# Designing a minibinder for a transglycosylase SLT domain-containing protein

The target is a transglycosylase SLT domain-containing protein from Streptosporangiales.

Target sequence: MGTVLPAEAATPQTVAKVATVQKAAKKKVKKKTRKQRNIAIAKKMVAKRGWSKRQQKCLVLLWTKESNWNHKSYNRSSGAGGIPQALPASKMRTAGKDWRTNPKTQIKWGLRYIKGRYGTPCGGWNHWRSSGWY

Starting binder: MTNEEFVRKMARLVEAKERGDEEEKARLAKELKAEWDRRLDEIMGSPNFDEALDAYKRGLMKVIRQYPEKFRKDLRKKFGLPPDELDEKNQ

The predicted pose of the binder on its target:
């Protein structure tokens, strides 16, 4: 008394469910990279400080050249570290005890440095363009 | 060094750049960087960063206002300082 229904249960409806699951999985694939997340943190902090989108673009360019936004970046030759390439890296401790691991702490320190030394992110970027460092 | 000495040394750097004296420009830049690093380290270590930075900027602006107009914009740029409202009002 074989049941004939197996073919009907496994055919077009089963294929449609697989296609639906694949479409849902594709919708979940878009995750931001660590670099994108670090840049997003900085954009919020730049806006909160009243800096324009032009200043934001300068900051993105500057820290792309310095560290490619890698908060784990460390230059063994100079001792520079983190997203802003603080020299020595331990200077970032003044912005927070978690400076080694927290991108937001490193960005906070770097924005303070830029404000103090250059006034604005574009000030820092312009100096980098002429000198190769900031 | 004093704010007066710091600004004076920066004015010398501006002049060295204008005449193309690359040796003096490099020497002055090295000395100025060392002083900048010392001052910024102190500001960054302050319990009130915003207040310390504001005081630092006001002190430099006060000295720069005493310089000939020819130098004031360049000096403000070199120190990362904003346009001076008093220069705009003294037209």
């Amino acid at each position: 008394m074989g049941t004939v229904l197996p073919a009907e249960a496994a055919t077009p409806q089963t294929v449609a469910k697989v296609a639906t699951v694949q479409k849902a999985a594709k919708k979940k694939v878009k995750k931001k990279t660590r670099k994108q997340r670090n840049i997003a943190i900085a954009k919020k902090m730049v806006a909160k400080r009243g800096w324009s989108k032009r200043q934001q673009k300068c900051l993105v360019l500057l820290w792309t050249k310095e560290s490619n936004w890698n908060h784990k970046s460390y230059n063994r030759s100079s001792g520079a570290g983190g997203i802003p390439q603080a020299l020595p890296a331990s200077k970032m401790r003044t912005a927070g005890k978690d400076w080694r691991t927290n991108p937001k702490t490193q960005i906070k320190w770097g924005l303070r440095y830029i404000k103090g030394r250059y006034g604005t992110p574009c000030g820092g970027w312009n100096h980098w363009r002429s000198s190769g460092w900031y | 060094m004093t704010n007066e000495e710091f600004v004076r040394k920066m004015a010398r750097l501006v002049e060295a750049k204008e005449r193309g004296d690359e040796e003096e420009k490099a020497r002055l830049a090295k000395e100025l960087k060392a002083e900048w690093d010392r001052r910024l380290d102190e500001i960054m270590g302050s319990p009130n960063f915003d207040e310390a930075l504001d005081a630092y900027k006001r002190g430099l602006m006060k000295v720069i206002r005493q310089y000939p107009e020819k130098f004031r914009k360049d000096l403000r740029k070199k120190f990362g300082l904003p346009p001076d409202e008093l220069d705009e009002k003294n037209q």

Every structure and binding outcome here is predicted, not measured.

## Leu40→Lys/Phe79→Tyr

Problem: In the starting binder, our first reference, Leu40 rests against target Tyr113, Gly116 and Arg117, while Phe79 grazes the latter pair. Is predicted binding better after Leu40→Lys/Phe79→Tyr?

Solution: No, it is far worse. No reliable complex emerges, possibly because lysine brings positive charge beside Arg117.

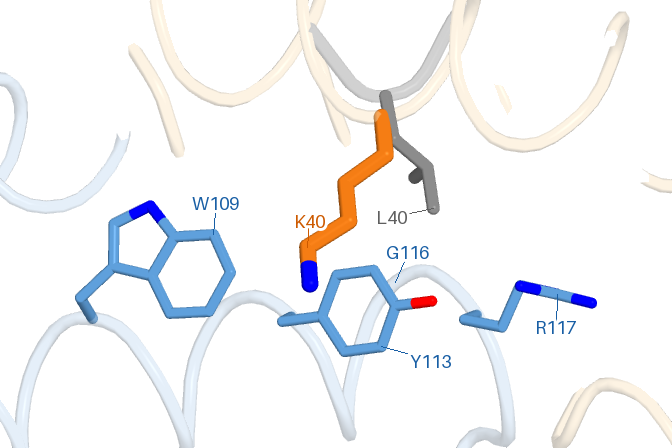
Leu40→Lys overlaid on the reference pose, with the old side chain gray, the new orange, and target Trp109, Tyr113, Gly116 and Arg117 blue. Dashes in these pictures mark polar contacts in a single prediction; the text counts only contacts that most of the models share.

## Lys57→Ser/Gly80→Arg

Problem: Binder Lys57 brushes target Lys115, and loop residue Gly80 skims target Arg117, Tyr118 and Gly119. Does Lys57→Ser/Gly80→Arg tend to improve or spoil modelled binding?

Solution: It spoils it badly, leaving the binder's placement uncertain. Arginine may be too bulky for this loop.

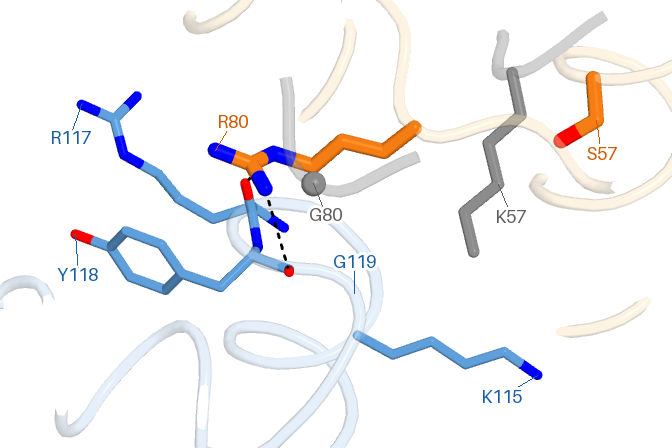
Lys57→Ser/Gly80→Arg with target Lys115, Arg117, Tyr118 and Gly119.

## Met44→Val/Gly80→Trp

Problem: Met44, on binder helix 2, lies against target Trp109, Arg112 and Tyr113, while Gly80 skims target Arg117 through Gly119. Would Met44→Val/Gly80→Trp be expected to raise or lower binding?

Solution: Lower it, sharply. Val44 keeps Trp109 and Arg112 but loses Tyr113, and Trp80 meets target Tyr118 and Gly123. Valine may be too short, or tryptophan may strain the loop.

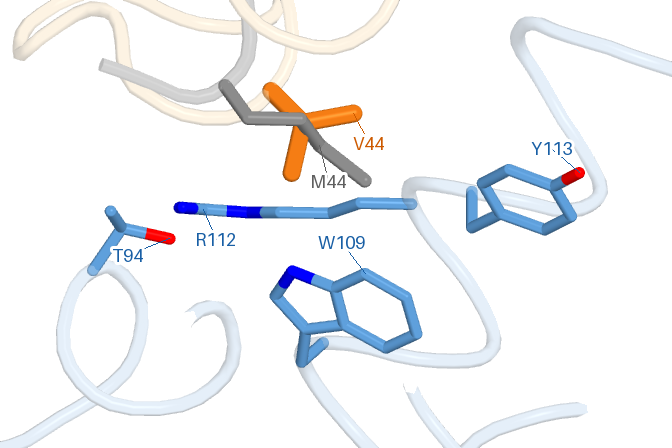
Met44→Val with target Thr94, Trp109, Arg112 and Tyr113.

## Met44→Glu/Phe79→Asp

Problem: Binder Met44 covers target Trp109, Arg112 and Tyr113, and Phe79 grazes target Gly116 and Arg117. Good or bad for predicted binding: Met44→Glu/Phe79→Asp?

Solution: Very bad, with no convincing bound arrangement. Partly burying acids in place of hydrophobic side chains probably costs too much, even near arginines.

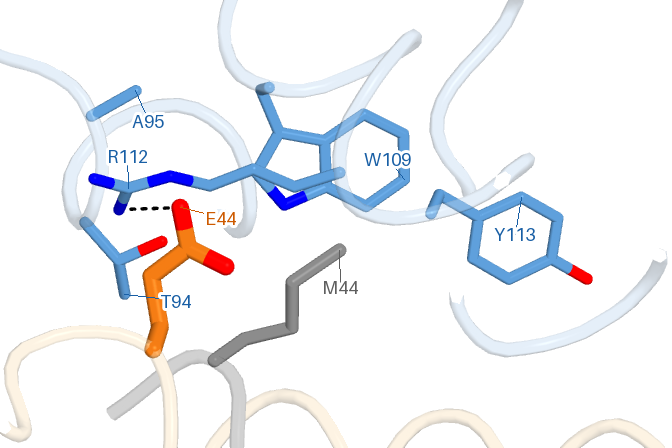
Met44→Glu with target Thr94, Ala95, Trp109, Arg112 and Tyr113.

## Leu53→Phe/Tyr56→Arg

Problem: On binder helix 3, Leu53 sits against target Lys115 and Gly116, and Tyr56 just reaches Gly116. Is computed binding better after Leu53→Phe/Tyr56→Arg?

Solution: No, it is worse. Phe53 keeps leucine's partners, but Arg56 finds no lasting one. The binder shifts, gaining hydrogen bonds to target Gly116 and Arg112 but losing packing against Trp133, Arg117 and Lys91, apparently a poor trade.

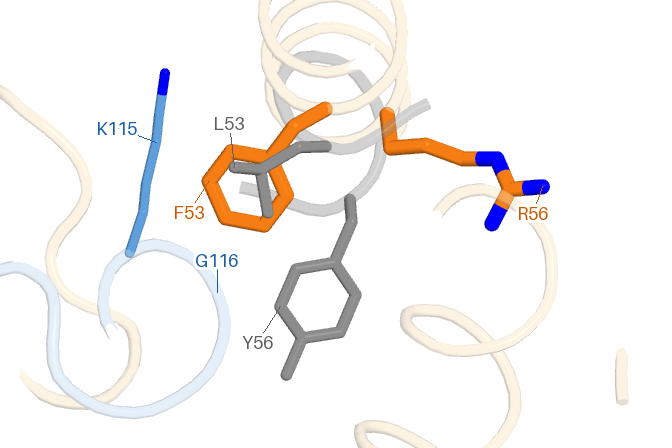
Leu53→Phe/Tyr56→Arg with target Lys115 and Gly116.

## Phe49→Trp/Leu53→Gln

Problem: Binder Phe49 leans on target Arg112, and Leu53 on target Lys115 and Gly116. Does Phe49→Trp/Leu53→Gln improve or spoil predicted binding?

Solution: It spoils it severely, and no dependable pose remains. Extra bulk at 49 or polarity at 53 could disrupt the fit of helix 3.

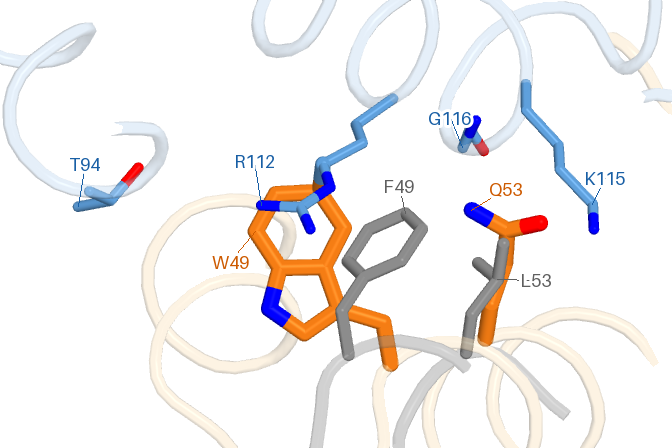
Phe49→Trp/Leu53→Gln with target Thr94, Arg112, Lys115 and Gly116.

## Met44→Gln/Lys57→Arg

Problem: Binder Met44 contacts target Trp109, Arg112 and Tyr113, while Lys57 brushes target Lys115. Should Met44→Gln/Lys57→Arg raise or lower modelled binding?

Solution: Raise it, and this candidate becomes the reference. Gln44 nestles against Trp109 and Arg112 and hydrogen-bonds to the Trp109 backbone. Arg57 lies along Lys115 and bonds to its backbone despite their like charges. Both side chains seem to combine reach with a hydrogen-bond donor, though their contributions cannot be separated.

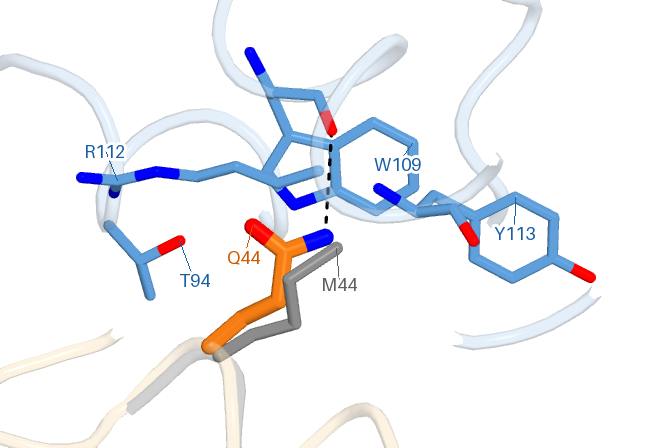
Met44→Gln with target Thr94, Trp109, Arg112 and Tyr113.

## Lys33→Asp/Phe79→Leu

Problem: Lys33, on binder helix 2, rests on target Trp133, and Phe79, on helix 4, grazes target Gly116 and Arg117. Good or bad for predicted binding: Lys33→Asp/Phe79→Leu?

Solution: Good, so both mutations join the reference. Asp33 settles against Arg117 in a salt bridge, while Leu79 stays marginal. Binder Asp37 also bridges to Arg117, Trp36 hydrogen-bonds to the Gly116 backbone, and the Gln44 backbone bonds to target Arg112. Reversing the charge plausibly suits this basic patch, but Leu79 may contribute.

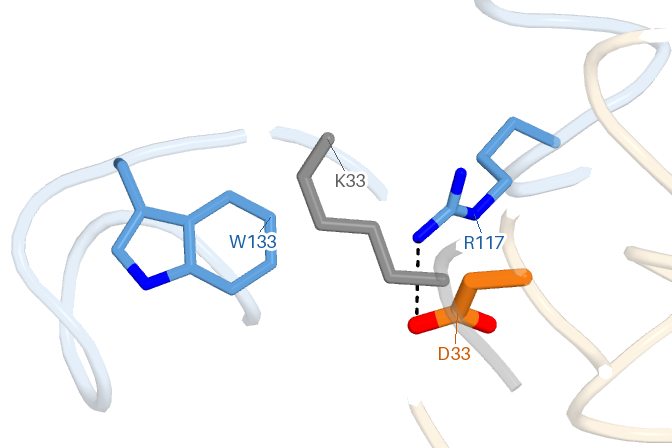
Lys33→Asp with target Arg117 and Trp133.

## Asp37→His/Arg57→Lys

Problem: Binder Asp37 pairs with target Arg117, and Arg57 bonds to the backbone of target Lys115. Is modelled binding better after Asp37→His/Arg57→Lys?

Solution: No, it is much worse. His37 touches and hydrogen-bonds to target Tyr113, while Lys57 hardly reaches Lys115. The new bond apparently cannot replace the lost salt bridge and backbone bond.

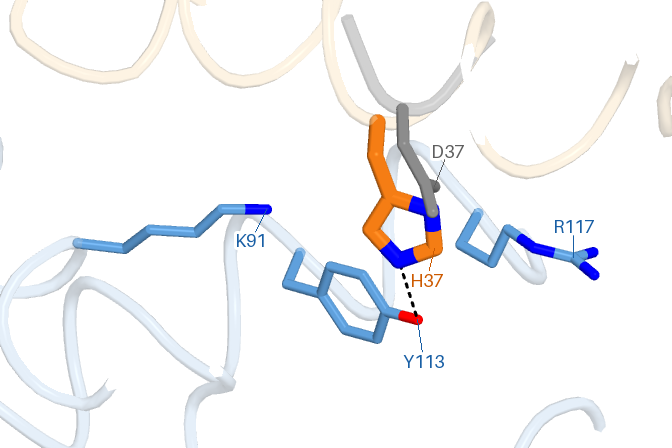
Asp37→His with target Lys91, Tyr113 and Arg117.

## Glu51→Lys/Arg76→Tyr

Problem: Glu51 and Arg76, on binder helices 3 and 4, have no consistent target partner. Does Glu51→Lys/Arg76→Tyr improve or spoil computed binding?

Solution: It spoils it greatly. Neither replacement engages the target steadily, so the contacts do not explain this result.

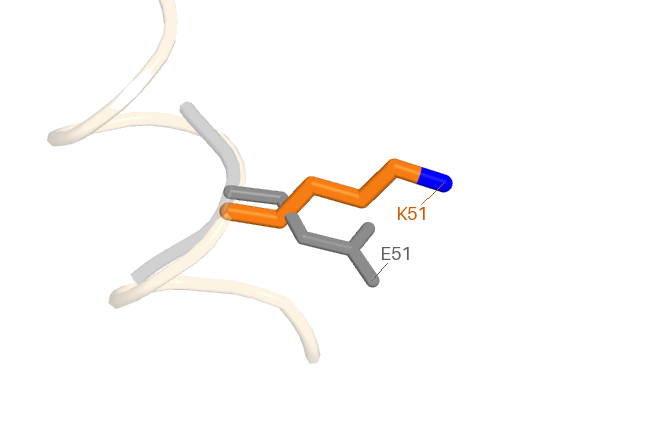
Glu51→Lys, with no target residue close enough to draw.

## Trp36→Arg/Leu40→Val

Problem: Binder Trp36 bonds to the backbone of target Gly116, and Leu40 covers target Gly116 and Arg117. Would Trp36→Arg/Leu40→Val be expected to raise or lower binding?

Solution: Lower it. Val40 keeps leucine's partners and adds target Tyr113, but Arg36 loses the backbone bond and may repel Arg117. Binder backbone bonds to target Arg112 also disappear.

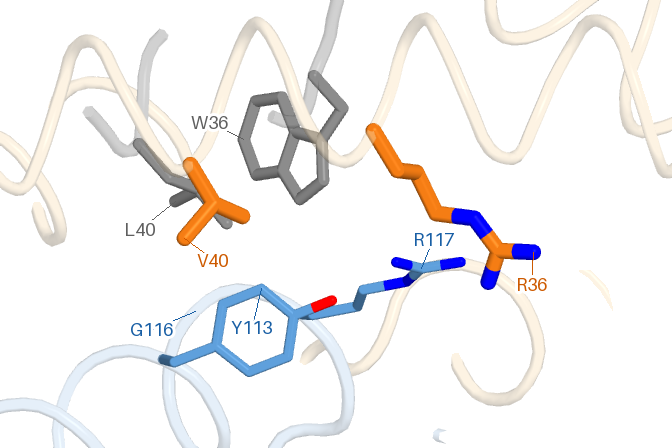
Trp36→Arg/Leu40→Val with target Tyr113, Gly116 and Arg117.

## Leu40→Val/Gly45→Ala

Problem: Binder Leu40 covers target Gly116 and Arg117, and loop residue Gly45 skims target Thr94 and Arg112. Good or bad for predicted binding: Leu40→Val/Gly45→Ala?

Solution: Very bad. Val40 again adds target Tyr113 and Ala45 brushes Thr94, but binder Trp36 and Gln44 lose their bonds to Gly116 and Arg112, respectively. Valine may reseat helix 2, and alanine may restrict the following turn.

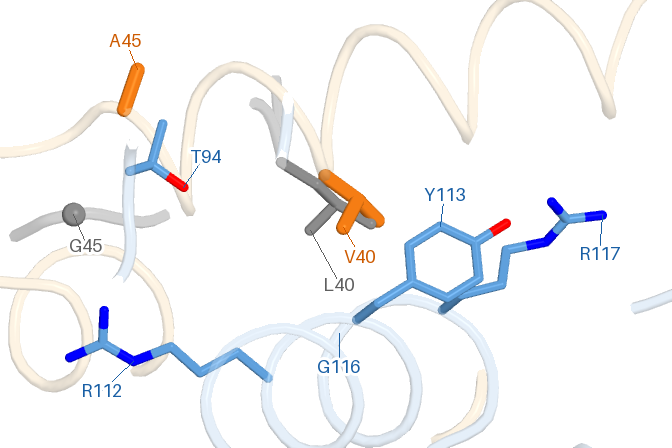
Leu40→Val/Gly45→Ala with target Thr94, Arg112, Tyr113, Gly116 and Arg117.

## Asp41→Glu/Phe49→Gln

Problem: Binder Asp41 forms a salt bridge with target Lys91, and Phe49 leans on target Arg112. Is computed binding better after Asp41→Glu/Phe49→Gln?

Solution: No, it is far worse, with no trustworthy complex. Glutamate preserves the charge, so its extra length or the change at 49 may be responsible.

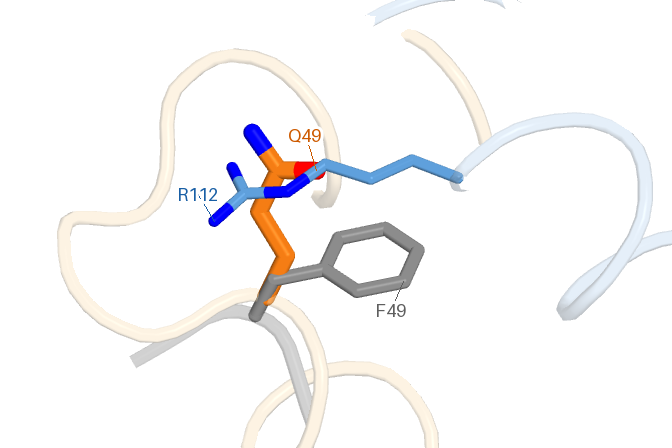
Phe49→Gln overlaid on the reference pose, with target Arg112.

## Trp36→Tyr/Phe49→Thr

Problem: Binder Trp36 bonds to the backbone of target Gly116, while Phe49 contacts target Arg112. Does Trp36→Tyr/Phe49→Thr improve or spoil predicted binding?

Solution: It seems to do neither, so the reference stands. Tyr36 rests on target Arg117 and Thr49 on Arg112. Binder Asp50 gains a salt bridge to Arg112, perhaps offsetting the one binder Asp37 loses with Arg117.

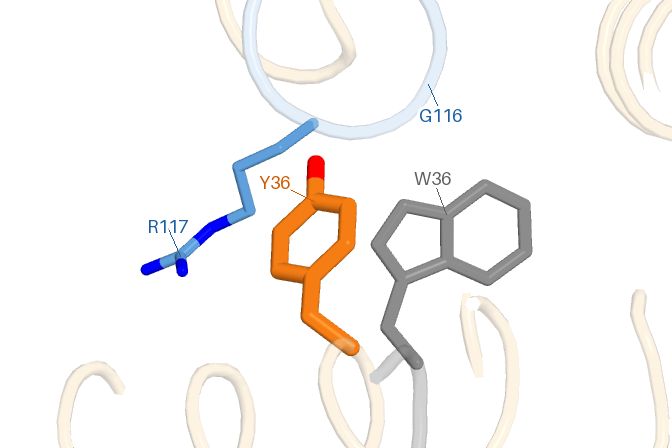
Trp36→Tyr with target Gly116 and Arg117.

## Phe49→Gln/Lys77→Tyr

Problem: Binder Phe49 lies against target Arg112, and Lys77 just reaches target Arg117. Should Phe49→Gln/Lys77→Tyr raise or lower modelled binding?

Solution: Lower it, steeply, leaving no credible pose. Glutamine may offer Arg112 a poorer packing surface than phenylalanine or threonine, although it is never tested alone.

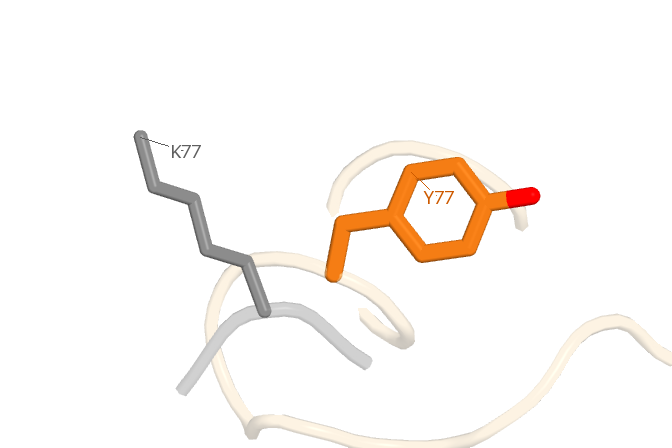
Lys77→Tyr overlaid on the reference pose, with no target residue near enough to draw.

## Gln44→Asn/Gly45→Lys

Problem: Binder Gln44 holds target Trp109 and Arg112 through packing and hydrogen bonds, and Gly45 skims target Thr94 and Arg112. Good or bad for predicted binding: Gln44→Asn/Gly45→Lys?

Solution: Very bad. Asn44 only grazes Thr94, Trp109 and Arg112, and Lys45 finds no stable partner. The shorter amide probably cannot reach, and lysine may distort the loop, where binder Ser46 loses its backbone bond to Arg112.

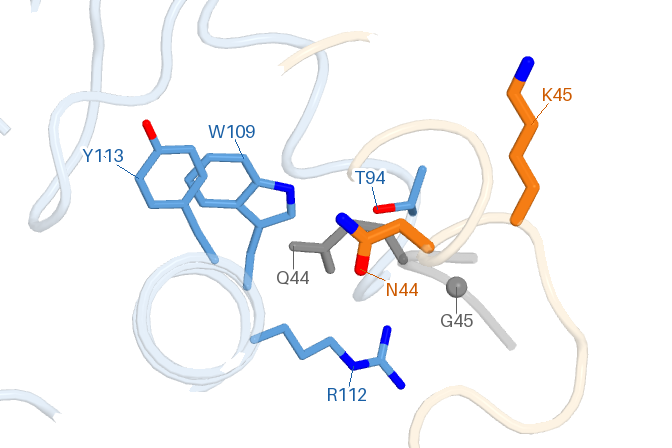
Gln44→Asn/Gly45→Lys with target Thr94, Trp109, Arg112 and Tyr113.

## What this target wants

The best candidate carries Lys33→Asp/Met44→Gln/Lys57→Arg/Phe79→Leu. It is predicted to bind far better than the start, with a confidently modelled interface.

Final binder: MTNEEFVRKMARLVEAKERGDEEEKARLAKELDAEWDRRLDEIQGSPNFDEALDAYRRGLMKVIRQYPEKFRKDLRKKLGLPPDELDEKNQ

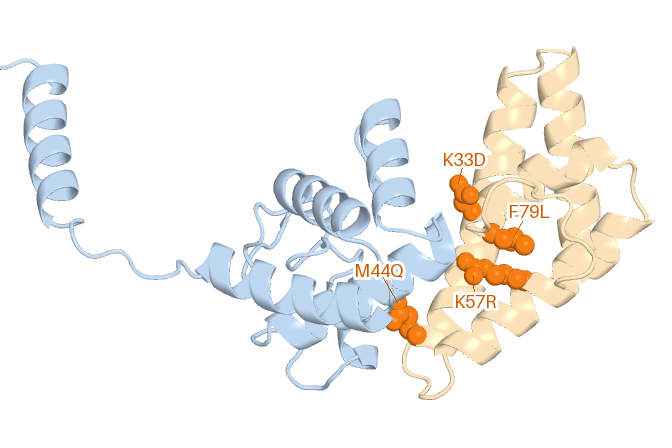
The final complex, with the target pale blue, the binder pale orange and the mutated side chains as orange spheres.

The predictions favor acids facing the target's basic residues: binder Asp33 and Asp37 for Arg117, Asp41 for Lys91, and Asp50 for Lys115. They also favor long hydrogen-bond donors, with binder Trp36, Gln44 and Arg57 reaching the target backbone at Gly116, Trp109 and Lys115, respectively. Binder Leu40, Phe49 and Leu53 supply hydrophobic packing, while the backbones of Ser46 and Gly80 bond to target Arg112 and Gly119. Tyr36 with Thr49 is tolerated.

Because the mutations come in pairs, individual blame is tentative. Still, the predictions disfavor positive charge at binder positions 36 and 40, shorter side chains at 40 and 44, glutamate at 44, glutamine at 49 or 53, and replacing the loop glycines at 45 and 80.